Interviewer: What surface of the target, a DUF3297 family protein from Ideonella sp., does this nanobody cover?

Designer: Mostly loops, together with a short helical stretch and parts of the strands, a mix of nonpolar and charged groups. Structures and outcomes alike are computed, with no experiment behind them.

Interviewer: Both chains are numbered sequentially, without an antibody scheme. The target is: MSQDDKTPPPLPDHLSVDPKSPHHVTAVFEHDVGIRFNDKERHDVEEYCISEGWVKVAAGKTVDRKGKPVLIKLKGKVEAFYR

The starting nanobody is: QVQLQESGGGLVQAGGSLRLSCKASGIISSFYRMTWYRQAPGKERELVALIYDGGSTNTVDSVKGRFTISRDNVQNTVYLEMNNLKPEDTAVYYCNARPKGSLRMYWGQGTQVTVSS

The predicted pose of the binder on its target:
């Protein structure tokens, strides 16, 4: 079913793609979200925090024993936006 | 837009096998990662297996050697082959897709897998 074009919720300061994370906000992921890190778009972001200035990104294709991507924290300027 | 439809669930005896399918409508070749999750009654949704656009796959330890994720790019379908099923595998299985260049996620409605002892 085609989804409505409702206004997306405000992008949170802290967001995780992991459904088990307390920072997972399902409504945000119903929209097309982009992330810029140090003014360049990144396509591998799994978690961000704007106020603390970091992103967590997948370390290539490496996963842990639970099948989750291994993440690297990068500190810098973070912007989140809806496309 | 993308719609995901799971199929292949059902009731099976312990030791049996099932093959789940997740058919995507839309441009599936633009996905960064597709993932199978499951959720048993009273438990949190948990990751089972994932496949990247380049074909690399991973499975969680609890199902390693028993479950295999694969993809058919012609059919725009991701599969979960489940062998040697155990009662603890009983859950609703959900397909999830993440497109390239976005944190957007698409979810299927889920398919029930019930493994009797």
């Amino acid at each position: 079913m085609s989804q409505d074009d409702k206004t997306p919720p405000p992008l949170p300061d802290h967001l995780s793609v992991d459904p088990k994370s307390p920072h997972h906000v399902t409504a945000v992921f119903e929209h097309d979200v982009g992330i810029r890190f140090n003014d360049k778009e990144r396509h591998d972001v799994e978690e961000y925090c704007i106020s603390e200035g970091w992103v967590k990104v997948a370390a290539g294709k490496t996963v842990d024993r639970k099948g989750k991507p291994v993440l690297i924290k990068l500190k810098g300027k973070v912007e989140a936006f809806y496309r | 837009q993308v719609q995901l439809q799971e199929s292949g669930g059902g009731l099976v005896q312990a030791g049996g096998s099932l093959r789940l399918s997740c058919k995507a409508s839309g441009i599936i070749s633009s996905f960064y990662r597709m993932t199978w999750y499951r959720q048993a009654p009273g438990k949190e949704r948990e990751l089972v297996a994932l496949i990247y656009d380049g074909g690399s796959t991973n499975t969680v330890d609890s199902v390693k050697g028993r479950f295999t994720i694969s993809r058919d790019n012609v059919q725009n379908t991701v599969y979960l082959e489940m062998n040697n099923l155990k009662p603890e595998d009983t859950a609703v299985y959900y397909c999830n897709a993440r497109p390239k260049g976005s944190l957007r996620m698409y979810w299927g409605q889920g398919t029930q897998v019930t493994v009797s002892s």

Could you estimate whether N58R, in the binder's CDR2, strengthens, weakens or preserves binding?

Designer: Weakens, by this estimate. Neither the start nor this mutant settles into a reliable pose, so contacts cannot explain it.

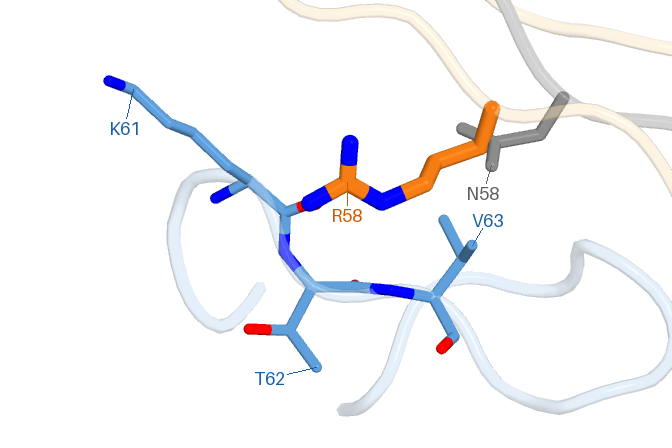
N58R near target K61, T62 and V63, with the old side chain gray, the new one orange and target residues blue. Throughout, dashed lines are the polar contacts of just the one model drawn; only those that persist from model to model count as bonds in the text.

Interviewer: What happens to binding in the R98I+S102I mutant, in CDR3?

Designer: It likely goes down. A charged and a polar side chain both turn hydrophobic, but the pose remains uncertain and neither substitution can be singled out.

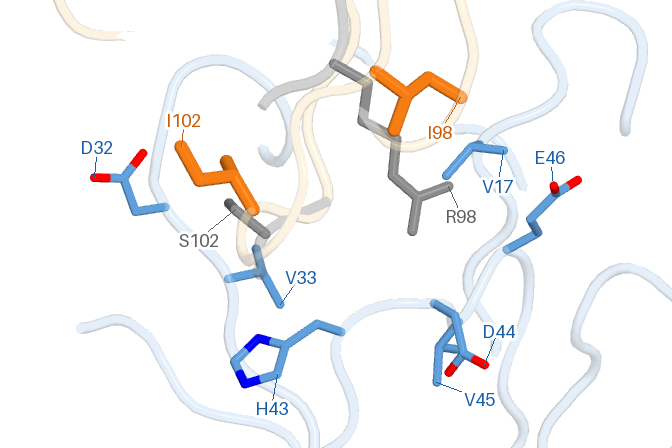
R98I+S102I with target V17, D32, V33 and H43 through E46.

Interviewer: Is the effect of R104T, also in CDR3, positive, negative or null?

Designer: Predicted null. Without a dependable pose, that says little about what the position needs, and we keep the start.

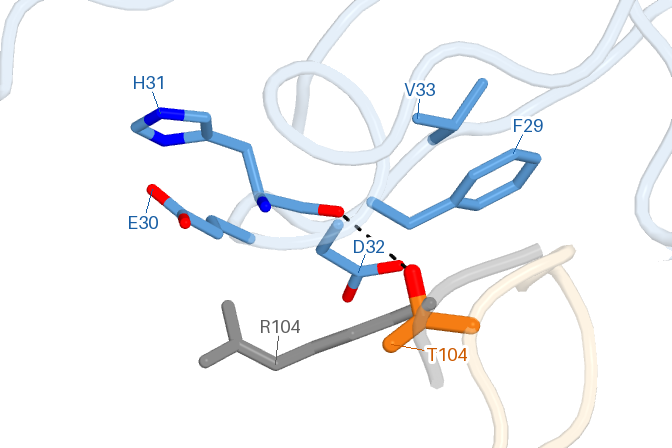
R104T beside target F29 through V33.

Interviewer: Does S56R, in CDR2, strengthen, weaken or preserve binding?

Designer: Weakens, by this estimate. It adds length and positive charge, but the binder's placement is still too uncertain to say why that hurts.

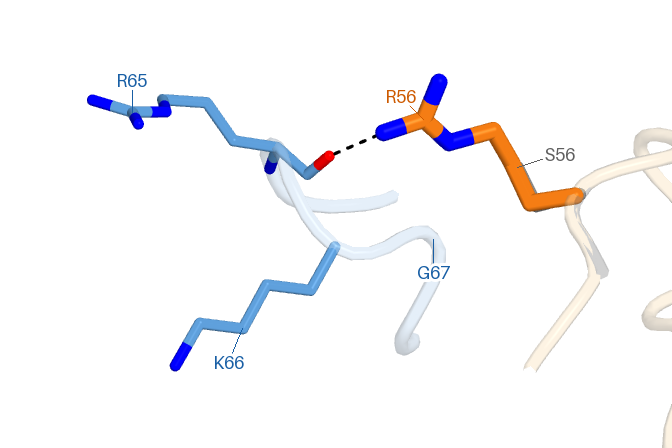
S56R near target R65, K66 and G67, with the old binder laid onto the new pose.

Interviewer: What happens to binding with Y32V+G54A, in CDR1 and CDR2?

Designer: It likely goes up, making this the best design so far. A pose now emerges, yet neither new residue keeps a steady contact with the target. They may act through the shape of the binder's loops, and I can't divide the credit.

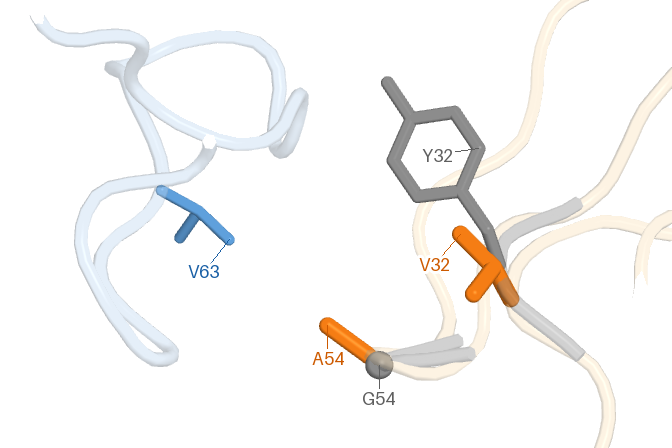
Y32V+G54A and target V63, with the old binder laid onto the new pose.

Interviewer: On that background, is G101R in CDR3 positive, negative or null for affinity?

Designer: Positive, in the prediction, and it carries forward. Glycine only grazes target H43, while arginine brushes both H43 and D44. A positive charge near that aspartate may help, though such light contact is a thin explanation.

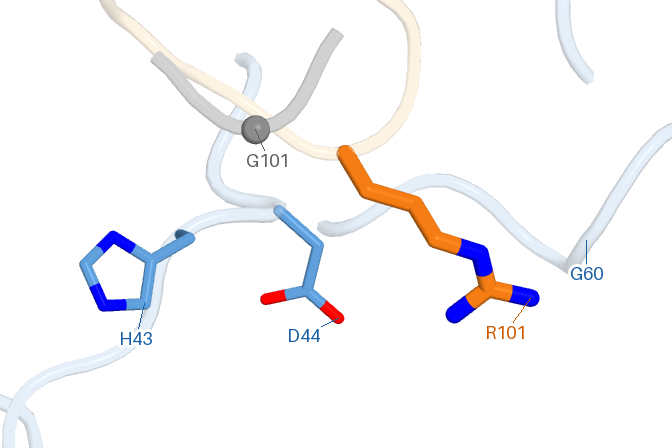
G101R with target H43, D44 and G60.

Interviewer: What is your estimate for R98L?

Designer: It weakens binding, by this estimate. The binder's R98 rests against target V17, hydrogen-bonds to the V45 backbone and forms a salt bridge with E46. Leucine keeps only the V17 contact, which suggests that arginine's charged tip matters here.

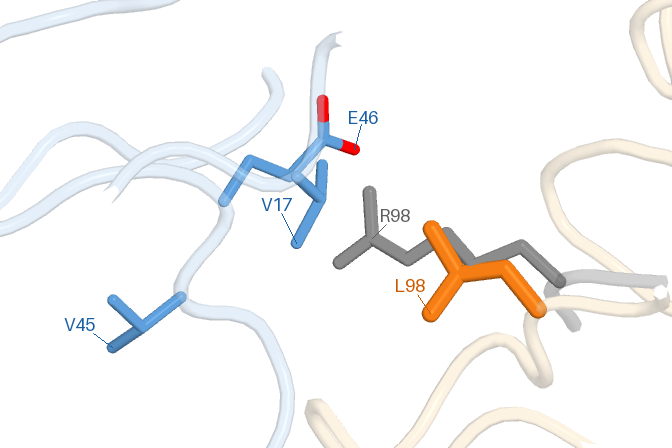
R98L with target V17, V45 and E46.

Interviewer: What happens to binding in the L103Q mutant, in CDR3?

Designer: It likely drops. Leucine lies against target I35 and V45. Glutamine touches I35 and H43 and adds hydrogen bonds to the backbone of H43 and V45. Those bonds apparently don't repay the cost of pulling a polar amide out of water into a hydrophobic spot.

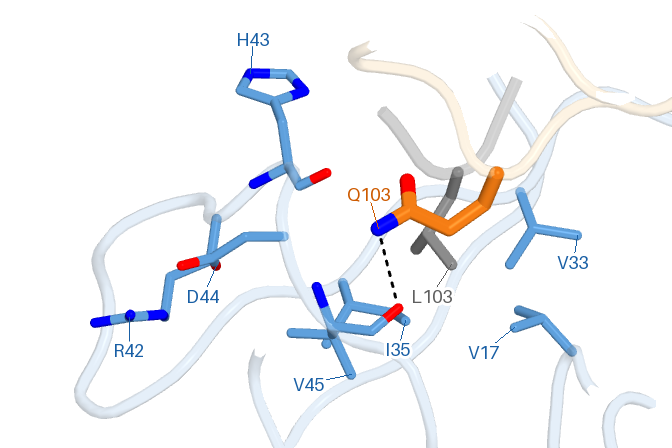
L103Q among target V17, V33, I35 and R42 through V45.

Interviewer: Is the effect of N58W positive, negative or null?

Designer: Predicted positive, so it joins the best design so far. Asparagine touches target K20 and hydrogen-bonds to it. Tryptophan gives up the bond but keeps the packing, while binder L50 loses contact with target P19. A broad ring may suit lysine's long chain and positive charge, which arginine, tried earlier without a reliable pose, could repel.

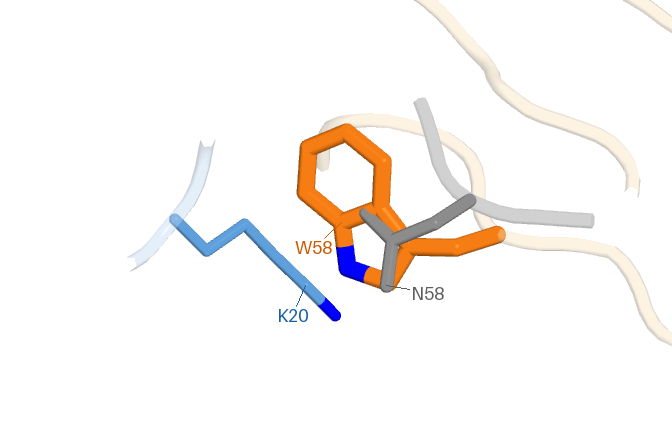
N58W beside target K20.

Interviewer: Would Y52I+R101G, in CDR2 and CDR3, strengthen, weaken or preserve binding?

Designer: Weaken it greatly, by this estimate. Binder Y52 lies against target K68 and P69, and R101 against H43. With both replaced, the model can no longer place the binder confidently. Going back to glycine undoes an earlier gain, so I can't say how much is due to losing the tyrosine ring.

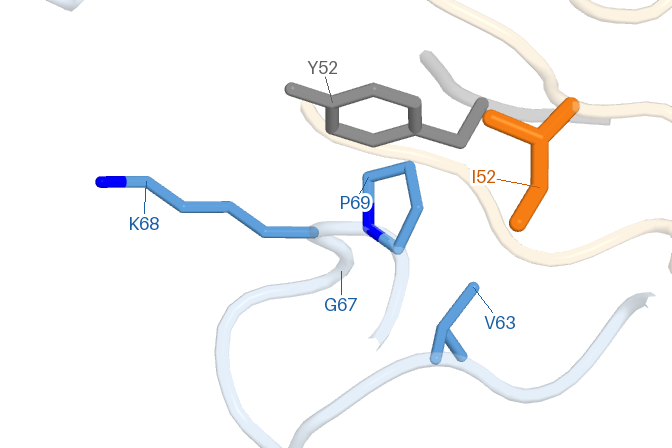
Y52I with target V63, G67, K68 and P69.

Interviewer: What happens to binding with S56W?

Designer: It likely rises, and this becomes the best design so far. Serine touches target G67 and hydrogen-bonds to its backbone. Tryptophan trades that bond for contact across K66, G67 and K68. Elsewhere, binder L50 regains target P19, and W107 gains a hydrogen bond to E30. Glycine leaves its backbone exposed to a flat ring, and the flanking lysines may explain why arginine fared poorly earlier.

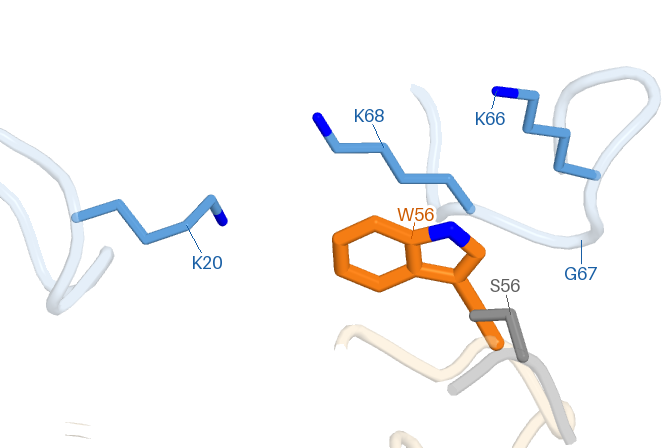
S56W with target K20, K66, G67 and K68.

Interviewer: Is L50T, in CDR2, positive, negative or null?

Designer: Strongly negative, as predicted. Leucine sits against target P19, while the shorter, more polar threonine makes no lasting contact. Binder W56 picks up P69, but W107 loses its bond to E30. The proline ring seems to need a nonpolar partner long enough to reach it.

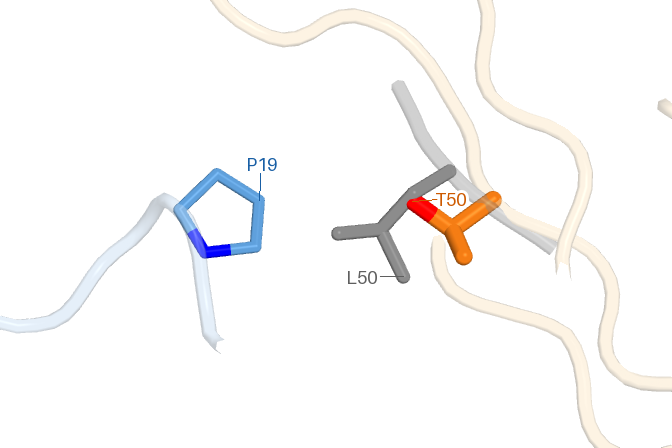
L50T beside target P19.

Interviewer: How do you expect R33S, in CDR1, to change binding?

Designer: It weakens it sharply, by this estimate. Arginine hydrogen-bonds to the backbone of target V17 and leans on P19, and serine holds neither. The binder also loses contacts from L47 to K20, R101 to H43 and R104 to the E30 backbone. It gains others, from Y37 to T26, R45 to E30 and S102 to H43, but they don't compensate. R33 probably helps seat the whole binder.

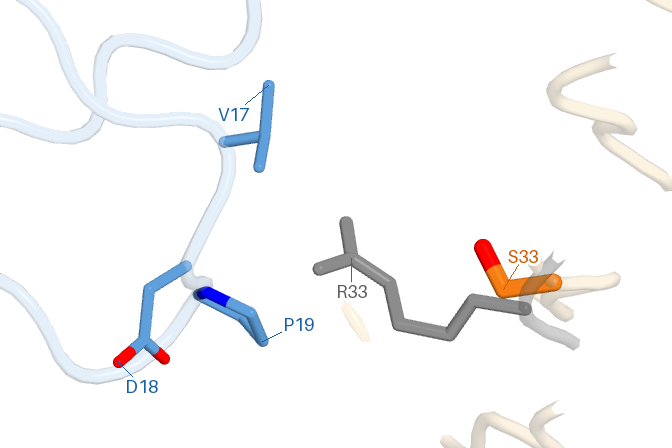
R33S with target V17, D18 and P19.

Interviewer: What happens to binding in the R104G mutant?

Designer: It likely falls a long way. Arginine runs along target E30, H31 and D32, hydrogen-bonding to the E30 backbone and forming a salt bridge with D32. Glycine hardly reaches D32. Binder L47, W56 and R101 also lose contacts, while R45 and Y52 gain some. This acidic stretch appears to favor a long, positive side chain, and glycine may loosen the loop too. Threonine made little difference earlier, perhaps because there was no settled interface to lose.

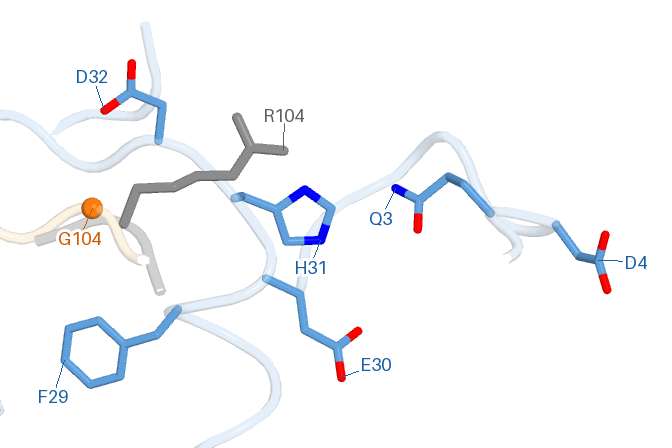
R104G with target Q3, D4 and F29 through D32.

Interviewer: Is the effect of R101V positive, negative or null?

Designer: Negative, in the model. Arginine lies against target H43, which valine only skims. Binder R104 also loses its salt bridge to D32, and W107 its hold on E30. As glycine also ranks below arginine, reach may matter here, possibly steadying the rest of CDR3.

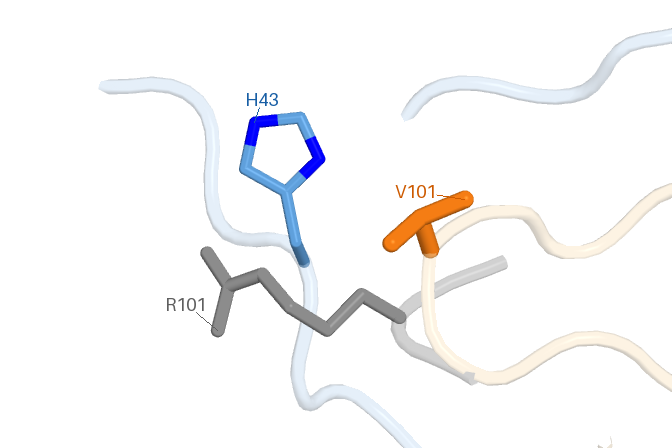
R101V beside target H43.

Interviewer: Does W56Y strengthen, weaken or preserve binding?

Designer: Preserves it, by this estimate. Tyrosine covers the same target residues, K66 through K68, and adds a backbone-to-backbone hydrogen bond with K66. Either aromatic ring seems to serve, and the best design so far keeps tryptophan.

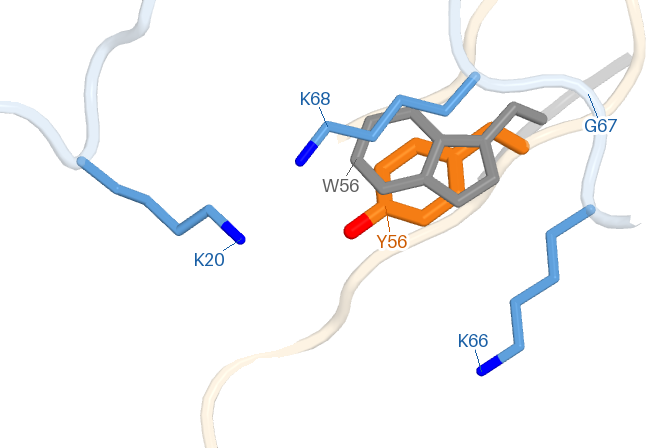
W56Y with target K20, K66, G67 and K68.

Interviewer: What happens to binding with L103V?

Designer: It likely goes down steeply. Leucine now nestles against target V33 and I35. Valine touches V17 and V33 but loses I35, and binder W107 loses its bond to E30. Glutamine reaches I35 but is polar, while valine is nonpolar but short, so the site probably needs both reach and hydrophobicity.

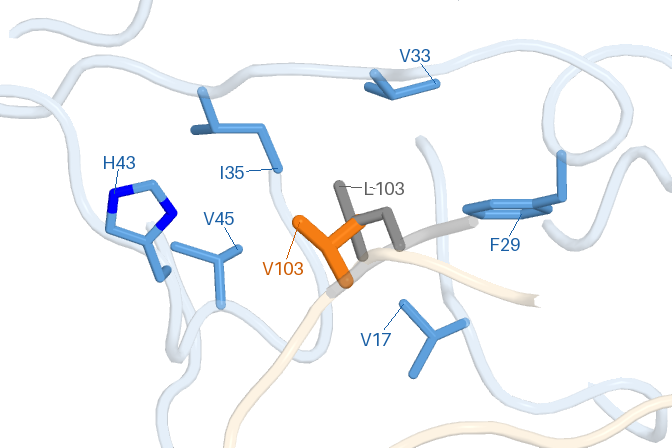
L103V among target V17, F29, V33, I35, H43 and V45.

Interviewer: Which design comes out best overall?

Designer: The one carrying Y32V+G54A+S56W+N58W+G101R. Its predicted binding is far better than the start's, and its interface is modelled with confidence. Its sequence is: QVQLQESGGGLVQAGGSLRLSCKASGIISSFVRMTWYRQAPGKERELVALIYDAGWTWTVDSVKGRFTISRDNVQNTVYLEMNNLKPEDTAVYYCNARPKRSLRMYWGQGTQVTVSS

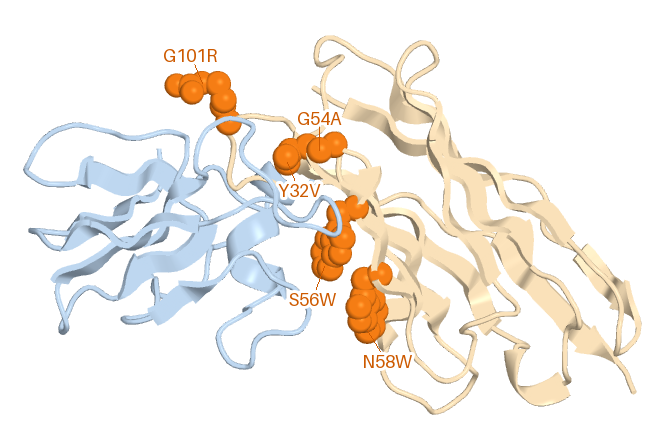
The whole final complex, with the target pale blue, the binder pale orange and the side chains that differ from the start as orange spheres.

Interviewer: So what does this target want from a binder?

Designer: The predictions favor long arginines where the target offers exposed backbone or acidic groups: binder R33 at the V17 backbone, R98 at E46 and R104 at E30 through D32, with R101 reaching H43. They favor leucines on the nonpolar spots, L50 on P19 and L103 on V33 and I35. By the target's lysines they favor aromatic rings, tryptophan at binder position 58 against K20 and tryptophan or tyrosine at 56 across K66 through K68.

Binder Y52 on P69, L47 on P19 and K20, M105 on V17, H24 and F29, and W107 on T26 and E30 complete the modelled interface, though none is tested alone. V32 and A54 help as a pair, for unclear reasons.

The predictions argue against shortening the key arginines or leucines, putting polar groups on the hydrophobic spots even for extra hydrogen bonds, and, more tentatively, placing arginine at 56 or 58 beside the target's lysines.